Client: How does a minibinder grip a site on human gamma-crystallin S where oily side chains lie among charged ones?

The target: SKTGTKITFYEDKNFQGRRYDCDCDCADFHTYLSRCNSIKVEGGTWAVYERPNFAGYMYILPQGEYPEYQRWMGLNDRLSSCRAVHLPSGGQYKIQIFEKGDFSGQMYETTEDCPSIMEQFHMREIHSCKVLEGVWIFYELPNYRGRQYLLDKKEYRKPIDWGAASPAVQSFRRIVE

The starting binder: MSDAEYKAAAKRLLKELEERIDKSPYMSATHKRWMKKMFESIYKNSPPEEARAVLAEYLKMLA

The two are predicted to dock like this:
């Protein structure tokens, strides 16, 4: 988060209006910028959140410029917190997904992206998981669509532990730069 | 339209999206690969009619 990590939020489209710069995690910038209609990600990959304290809808933004909120697939111009995504230097990825909570039921392990858990694993939902290596994104729908959730290297005993109100996850992929 | 016709339409949309992505002055190489992989997955793994509809929606968003 020191060198090569920087994100700038702009009030208006096309990088106009009031701006707020971050080079580290920010739990609440809403008082500085009540709306965000464009973003420049000058270094790193960032997770940006609708509500303070890394809550609400979340979007993963690789390096690049986003001249309007539709470019990060956002629902509106409300963003209030952000954090840098810290990818492991080894480039290894491994995740275990579980049919039931608390790492119970059928388990599957993979090192690759999964466009459909139903097709690949015959699973309808994910109730718990362990991220053994790397950083991953869960998606509500197949083919990396719908609401997304960021998963760091740790254990998640139930959906609320990755920020979800339900176990509805249908695809997932690695965050690879 | 038949499934085959939907599939052909989806293929044309995929090519158009990939061209738009390749020419984007906003996206890093990593971001471009990420978007293309998602679009390709939609094309390959969705029913043809759905693939066409979803890819068309993304093309409008990236316009």
């Amino acid at each position: 988060s020191k060198t090569g990590t920087k994100i700038t939020f702009y009030e208006d489209k096309n990088f106009q209006g009031r701006r707020y710069d971050c080079d580290c995690d920010c739990a609440d910038f809403h008082t500085y910028l009540s709306r965000c209609n464009s973003i420049k990600v000058e270094g790193g990959t960032w997770a940006v959140y609708e509500r303070p304290n890394f809550a609400g809808y979340m979007y993963i933004l690789p390096q690049g410029e986003y001249p309007e909120y539709q470019r990060w697939m956002g629902l509106n111009d409300r963003l209030s917190s952000c954090r840098a995504v810290h990818l492991p230097s080894g480039g290894q990825y491994k995740i275990q997904i579980f049919e039931k909570g608390d790492f119970s039921g059928q388990m599957y392990e993979t090192t690759e992206d999964c466009p459909s858990i139903m097709e690949q694993f015959h699973m309808r939902e994910i109730h718990s998981c362990k991220v053994l290596e790397g950083v991953w994104i869960f998606y509500e729908l197949p083919n990396y669509r719908g609401r997304q959730y960021l998963l760091d290297k740790k254990e998640y005993r139930k959906p609320i532990d990755w920020g979800a109100a339900s176990p509805a996850v249908q695809s997932f992929r690695r965050i690879v730069e | 339209m038949s499934d085959a016709e939907y599939k052909a339409a989806a293929k044309r949309l995929l090519k158009e999206l990939e061209e738009r992505i390749d020419k984007s002055p906003y996206m890093s190489a990593t971001h471009k690969r990420w978007m293309k992989k998602m679009f390709e997955s939609i094309y390959k793994n969705s029913p043809p009619e759905e693939a066409r509809a979803v890819l068309a929606e993304y093309l409008k968003m990236l316009a």

Consultant: It must cover nonpolar surface without stranding charges away from water. Every structure and outcome here, however plausible, is computed rather than measured.

Client: The first step is M to I at position 61, in binder helix 3, where methionine touches target M73. Does it undermine what the starting design does well?

Consultant: No, it builds slightly on it in the prediction, and is kept. Isoleucine meets target Q70 instead, perhaps a snugger fit for a branched chain.

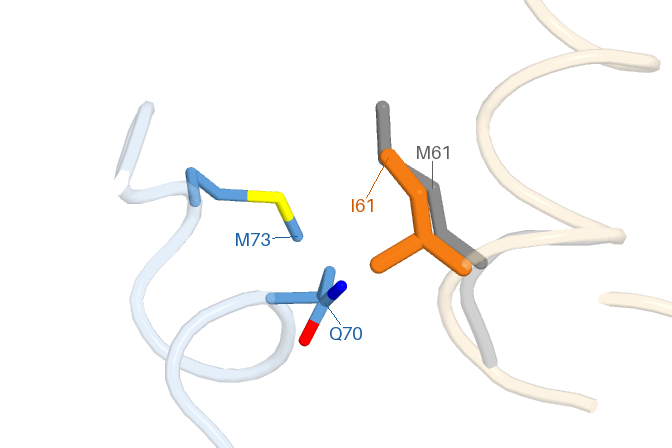
M to I at position 61, old side chain gray and new orange, with target Q70 and M73 blue. In every panel, a dashed line is a polar contact in that particular model; the text counts only contacts that most of the models share.

Client: Next come T to H at 30, W to V at 34 and E to Y at 50. Threonine touches target E177, tryptophan target I60, P62, I137 and R173, and glutamate grazes target R145. Briefly, binding?

Consultant: Greatly impaired in the prediction, with no reliable placement. Valine probably cannot fill tryptophan's space, though no edit is isolated.

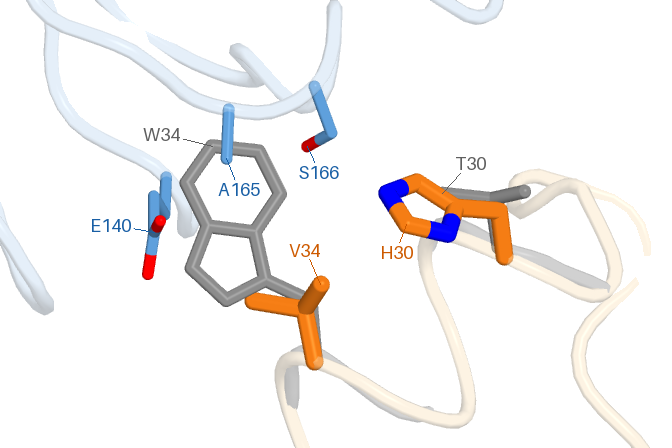
W to V at 34 and T to H at 30, old binder overlaid on the new pose, with target E140, A165 and S166.

Client: Take T to H at 30, S to Q at 41 and N to Y at 45. Threonine meets target E177; the others hydrogen-bond to target N143. Is binding lost?

Consultant: Yes, predicted binding declines sharply, and the pose becomes uncertain. The larger side chains may crowd helix 2 off the target.

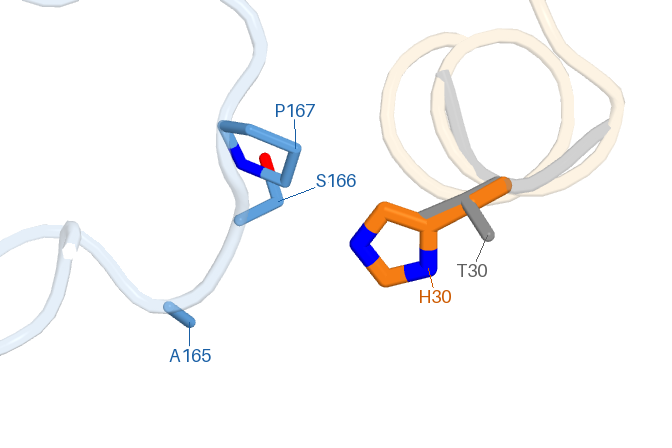
T to H at 30, old binder overlaid on the new pose, with target A165, S166 and P167.

Client: Now T to A at 30, H to F at 31 and V to A at 54. Threonine touches target E177, valine target R145, and histidine target P62 and Y66, hydrogen-bonding to the latter. Any penalty?

Consultant: Yes, a predicted penalty. The binder shifts: A30 meets target P62 and Q63, F31 meets target Y66, W72 and M73, and binder Y26 loses its backbone bond to target E65. Phenylalanine may prefer a different nonpolar patch.

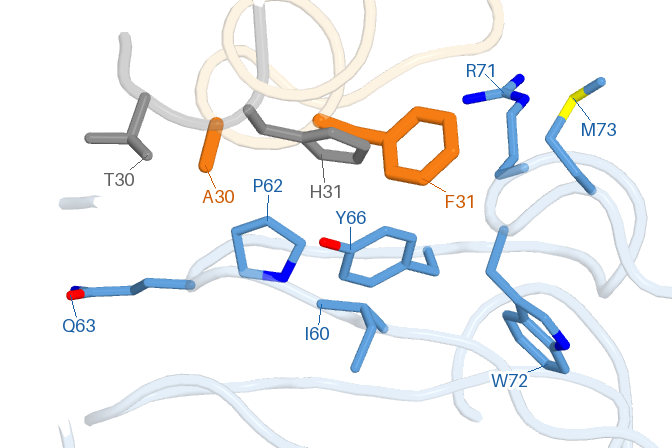
H to F at 31 and T to A at 30, with target P62, Q63, Y66, W72 and M73.

Client: What does S to Q at 41 alone do to complex formation? Serine bonds to target N143 and touches Y144.

Consultant: It is predicted to be strongly disfavoured, with no dependable pose. Glutamine also makes hydrogen bonds, so its length is the likelier problem.

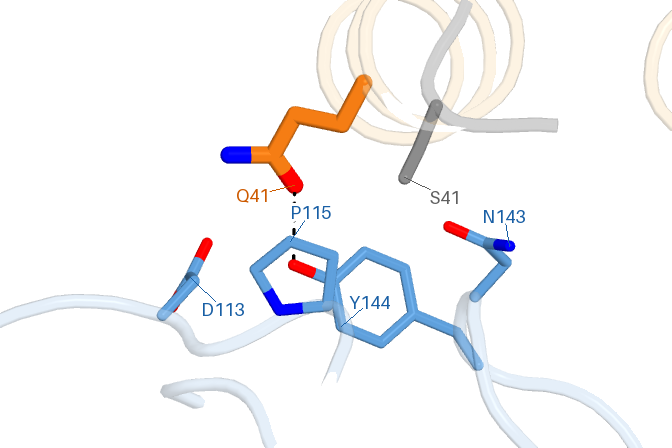
S to Q at 41, with target D113, P115, N143 and Y144.

Client: Does Y to M at 26 undermine the best design so far? This loop tyrosine rests on target E65 and P67.

Consultant: Probably, in the prediction. Methionine keeps those contacts and the backbone bond, so the local contacts don't explain it.

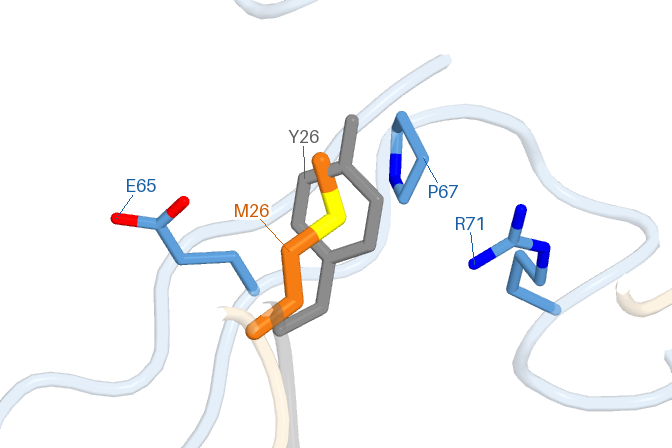
Y to M at 26, with target E65, P67 and R71.

Client: Consider T to P at 30, K to S at 37 and V to A at 54. Threonine touches target E177, valine target R145, and lysine pairs with target D113 close to R174. Briefly, binding?

Consultant: Predicted to improve slightly, so all three carry forward. Proline retains the contact, serine skims target Y144 and R173, and alanine grazes target R145. Removing lysine may ease repulsion between positive charges, though the credit is unresolved.

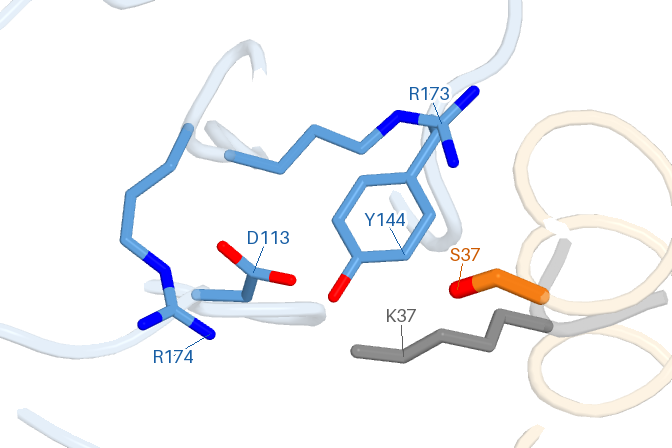
K to S at 37, with target D113, Y144, R173 and R174.

Client: Is binding lost with S to Y at 37 and L to R at 62? Serine skims target Y144 and R173, leucine target R71.

Consultant: Yes, modelled binding declines steeply, leaving no clear placement. Tyrosine may be too bulky, or the new arginine may repel target R71.

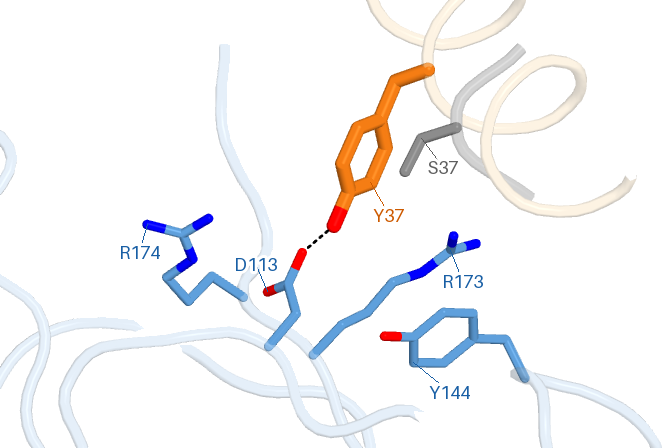
S to Y at 37, with target D113, Y144, R173 and R174.

Client: Any penalty from H to F at 31, I to V at 42 and Y to L at 58? On the target, histidine touches P62 and Y66, isoleucine R145, and tyrosine M73.

Consultant: Yes, a large predicted one, with the pose unresolved. Altering three packing residues together may spoil the fit.

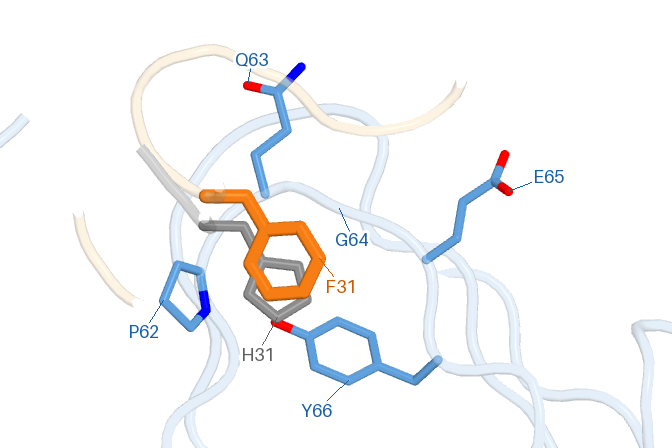
H to F at 31, with target P62, Q63 and Y66.

Client: Predict complex formation after A to D at 54, where alanine grazes target R145.

Consultant: It is predicted to be disfavoured. Aspartate forms a salt bridge with that arginine, but perhaps this fails to repay the cost of stripping water from its charge.

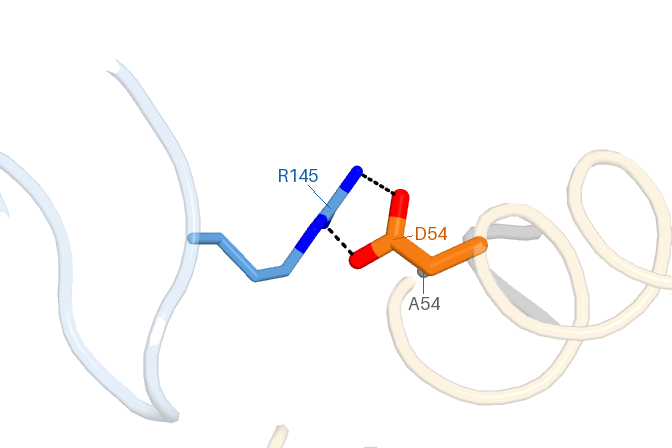
A to D at 54, with target R145.

Client: Do N to G at 45 and R to A at 52 undermine the best design so far? Asparagine brushes target P115 and N143; arginine has no lasting contact.

Consultant: No, they are predicted to build on it, and both stay. Glycine brushes target P115 and E119, while alanine makes no steady contact. Binder W34 gains target V176 and a bond to R174's backbone, and binder S37 bonds to target R173, although binder H31 and S41 lose their bonds to target Y66 and N143. Glycine at its end may let helix 2 settle differently.

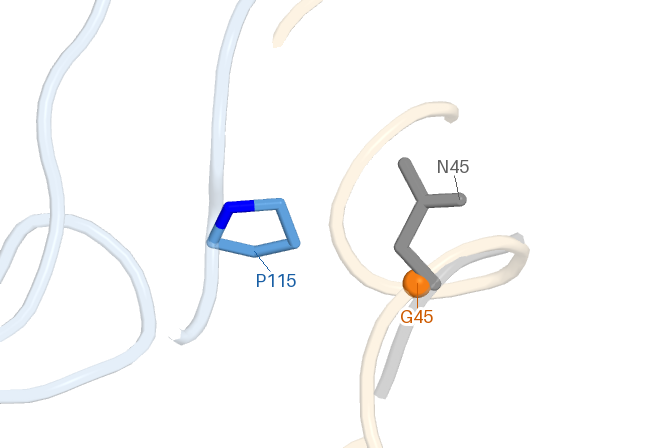
N to G at 45, old binder overlaid on the new pose, with target P115.

Client: Next, H to E at 31, W to H at 34 and S to R at 37. Histidine touches target P62 and Y66, tryptophan the patch around target I60, and serine bonds to target R173. Briefly, binding?

Consultant: Severely impaired in the prediction, without a trustworthy pose. Polar replacements probably suit that oily patch poorly, and arginine may repel target R173.

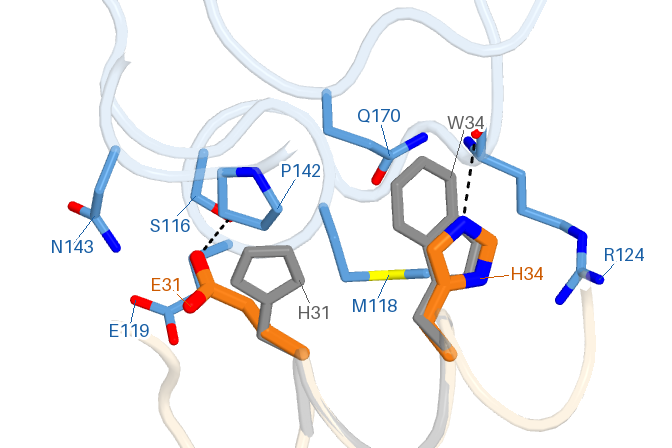
W to H at 34 and H to E at 31, old binder overlaid on the new pose, with target M118, E119, R124 and N143.

Client: Is binding lost with S to G at 28, M to L at 35 and S to D at 41? The serines bond to target Q63 and Y144 respectively; methionine has no steady partner.

Consultant: Yes, predicted binding falls heavily. Glycine loses the bond, and leucine stays uninvolved. Aspartate keeps its bond but approaches target D113, suggesting charge repulsion.

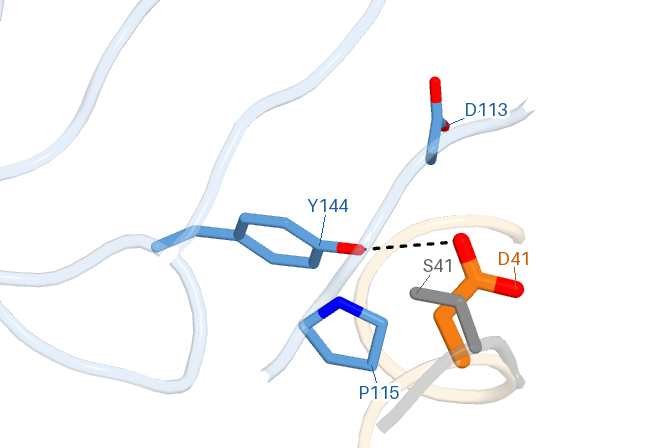
S to D at 41, with target D113, P115 and Y144.

Client: Any penalty from H to E at 31, W to H at 34 and G to N at 45? The first two cover the patch around target P62; glycine brushes target P115 and E119.

Consultant: Yes, a large computed penalty, and no settled pose. Binder S37 is intact this time, which casts suspicion on the edits at 31 and 34.

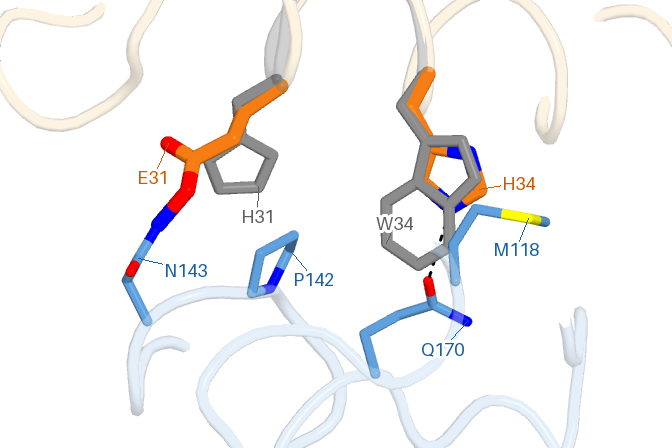
W to H at 34 and H to E at 31, old binder overlaid on the new pose, with target M118, P142, N143 and Q170.

Client: Predict complex formation with A to L at 9 and S to D at 24. Neither old residue steadily touches the target.

Consultant: It is predicted to be about unaffected, so neither is kept. Leucine stays clear, and aspartate pairs with target R71, perhaps too exposed to water to add much.

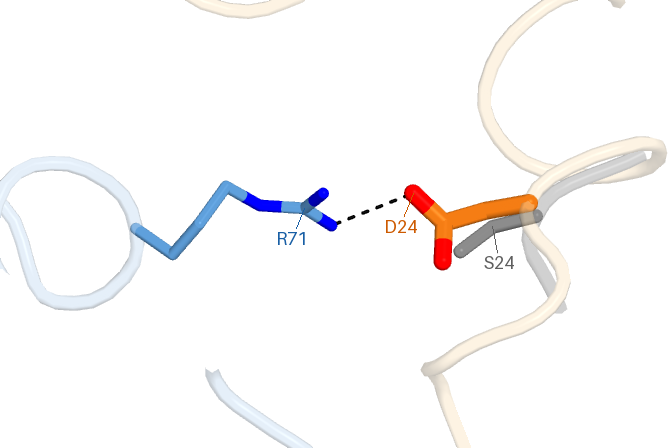
S to D at 24, with target R71.

Client: Do K to D at 15 and Y to H at 58 undermine the best design so far? Lysine has no steady contact; tyrosine lies against target M73 and R145 and bonds to the backbone of N143 and Y144.

Consultant: Yes, greatly, in the prediction. Histidine loses target M73 and Y144, probably for lack of reach. Aspartate stays off the interface but could affect the fold.

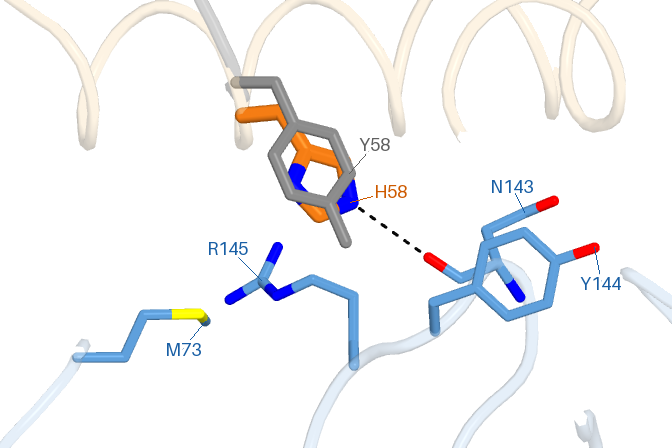
Y to H at 58, with target M73, N143, Y144 and R145.

Client: Now S to Q at 28, S to Y at 41 and E to T at 50. The serines bond to target Q63 and Y144; glutamate grazes target N143. Briefly, binding?

Consultant: Predicted to be badly impaired, with placement uncertain. Crowding at 41 would fit the earlier glutamine result there.

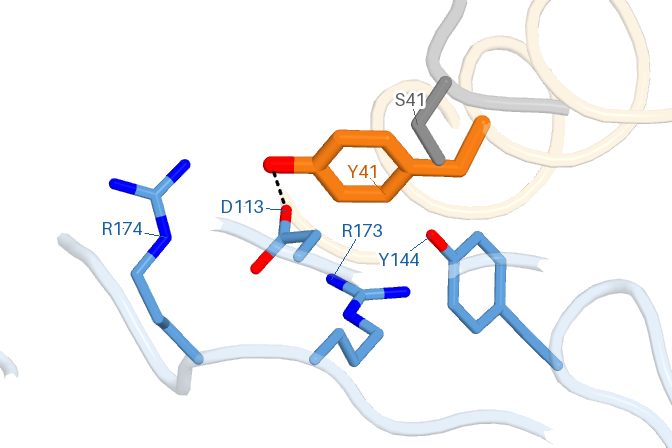
S to Y at 41, with target D113, Y144, R173 and R174.

Client: Is binding lost with K to R at 7, A to P at 29 and E to D at 50? Only glutamate touches the target, lightly, at N143.

Consultant: No, predicted binding is gained, and all three are kept. The contacts are essentially unchanged and don't explain it. Proline might steady the start of helix 2.

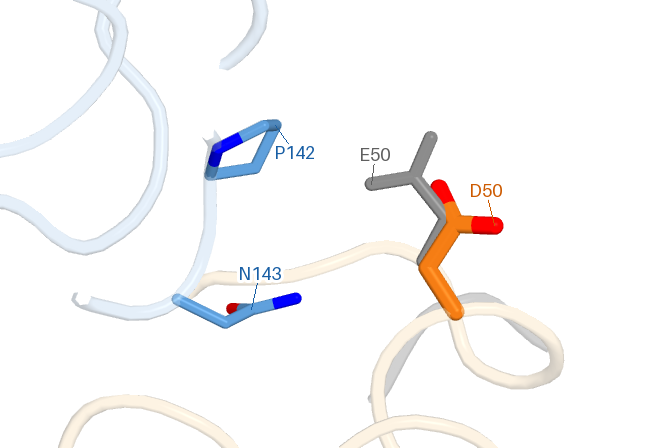
E to D at 50, with target P142 and N143.

Client: Any penalty from H to V at 31, where histidine rests against target P62 and Y66?

Consultant: Yes, a large predicted penalty, with no reliable pose. Since designs with phenylalanine or glutamate also fare worse, a compact, polar ring may fit best.

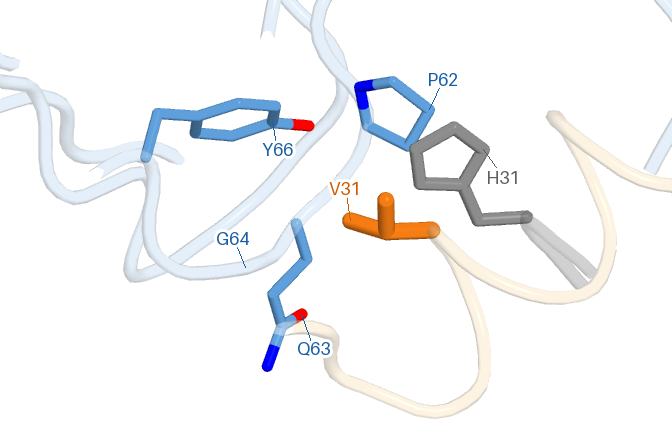
H to V at 31, with target P62, Q63, G64 and Y66.

Client: Which design is best overall?

Consultant: The one from step 18, predicted to bind far better than the start. Its retained edits give R7, P29, P30, S37, G45, D50, A52, A54 and I61.

Its sequence: MSDAEYRAAAKRLLKELEERIDKSPYMSPPHKRWMKSMFESIYKGSPPEDAAAALAEYLKILA

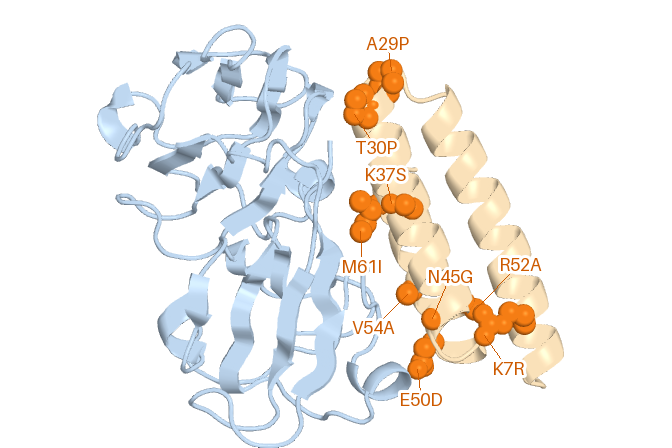
The final complex, target pale blue and binder pale orange, with side chains that differ from the start as orange spheres.

Client: What does this target want from a binder?

Consultant: The predictions favour rings that combine packing with polar groups. Binder W34 covers target I60, P62, I137 and the stretch around I175. Binder H31 sits against target P62 and Y66, and binder Y58 spans target M73 and R145 while bonding to nearby backbone. In the binder's loop, Y26 and S28 hold the backbone of target E65 and Q63.

They also favour small, neutral side chains between and beside these anchors: serine at 37 and 41, glycine at 45 and alanine at 54. Single edits argue against glutamine at 41, valine at 31 and aspartate at 54. Grouped edits, less conclusively, argue against shrinking 34 or 58 and against bulk or charge at 37 and 41. An added salt bridge is no assurance of better predicted binding.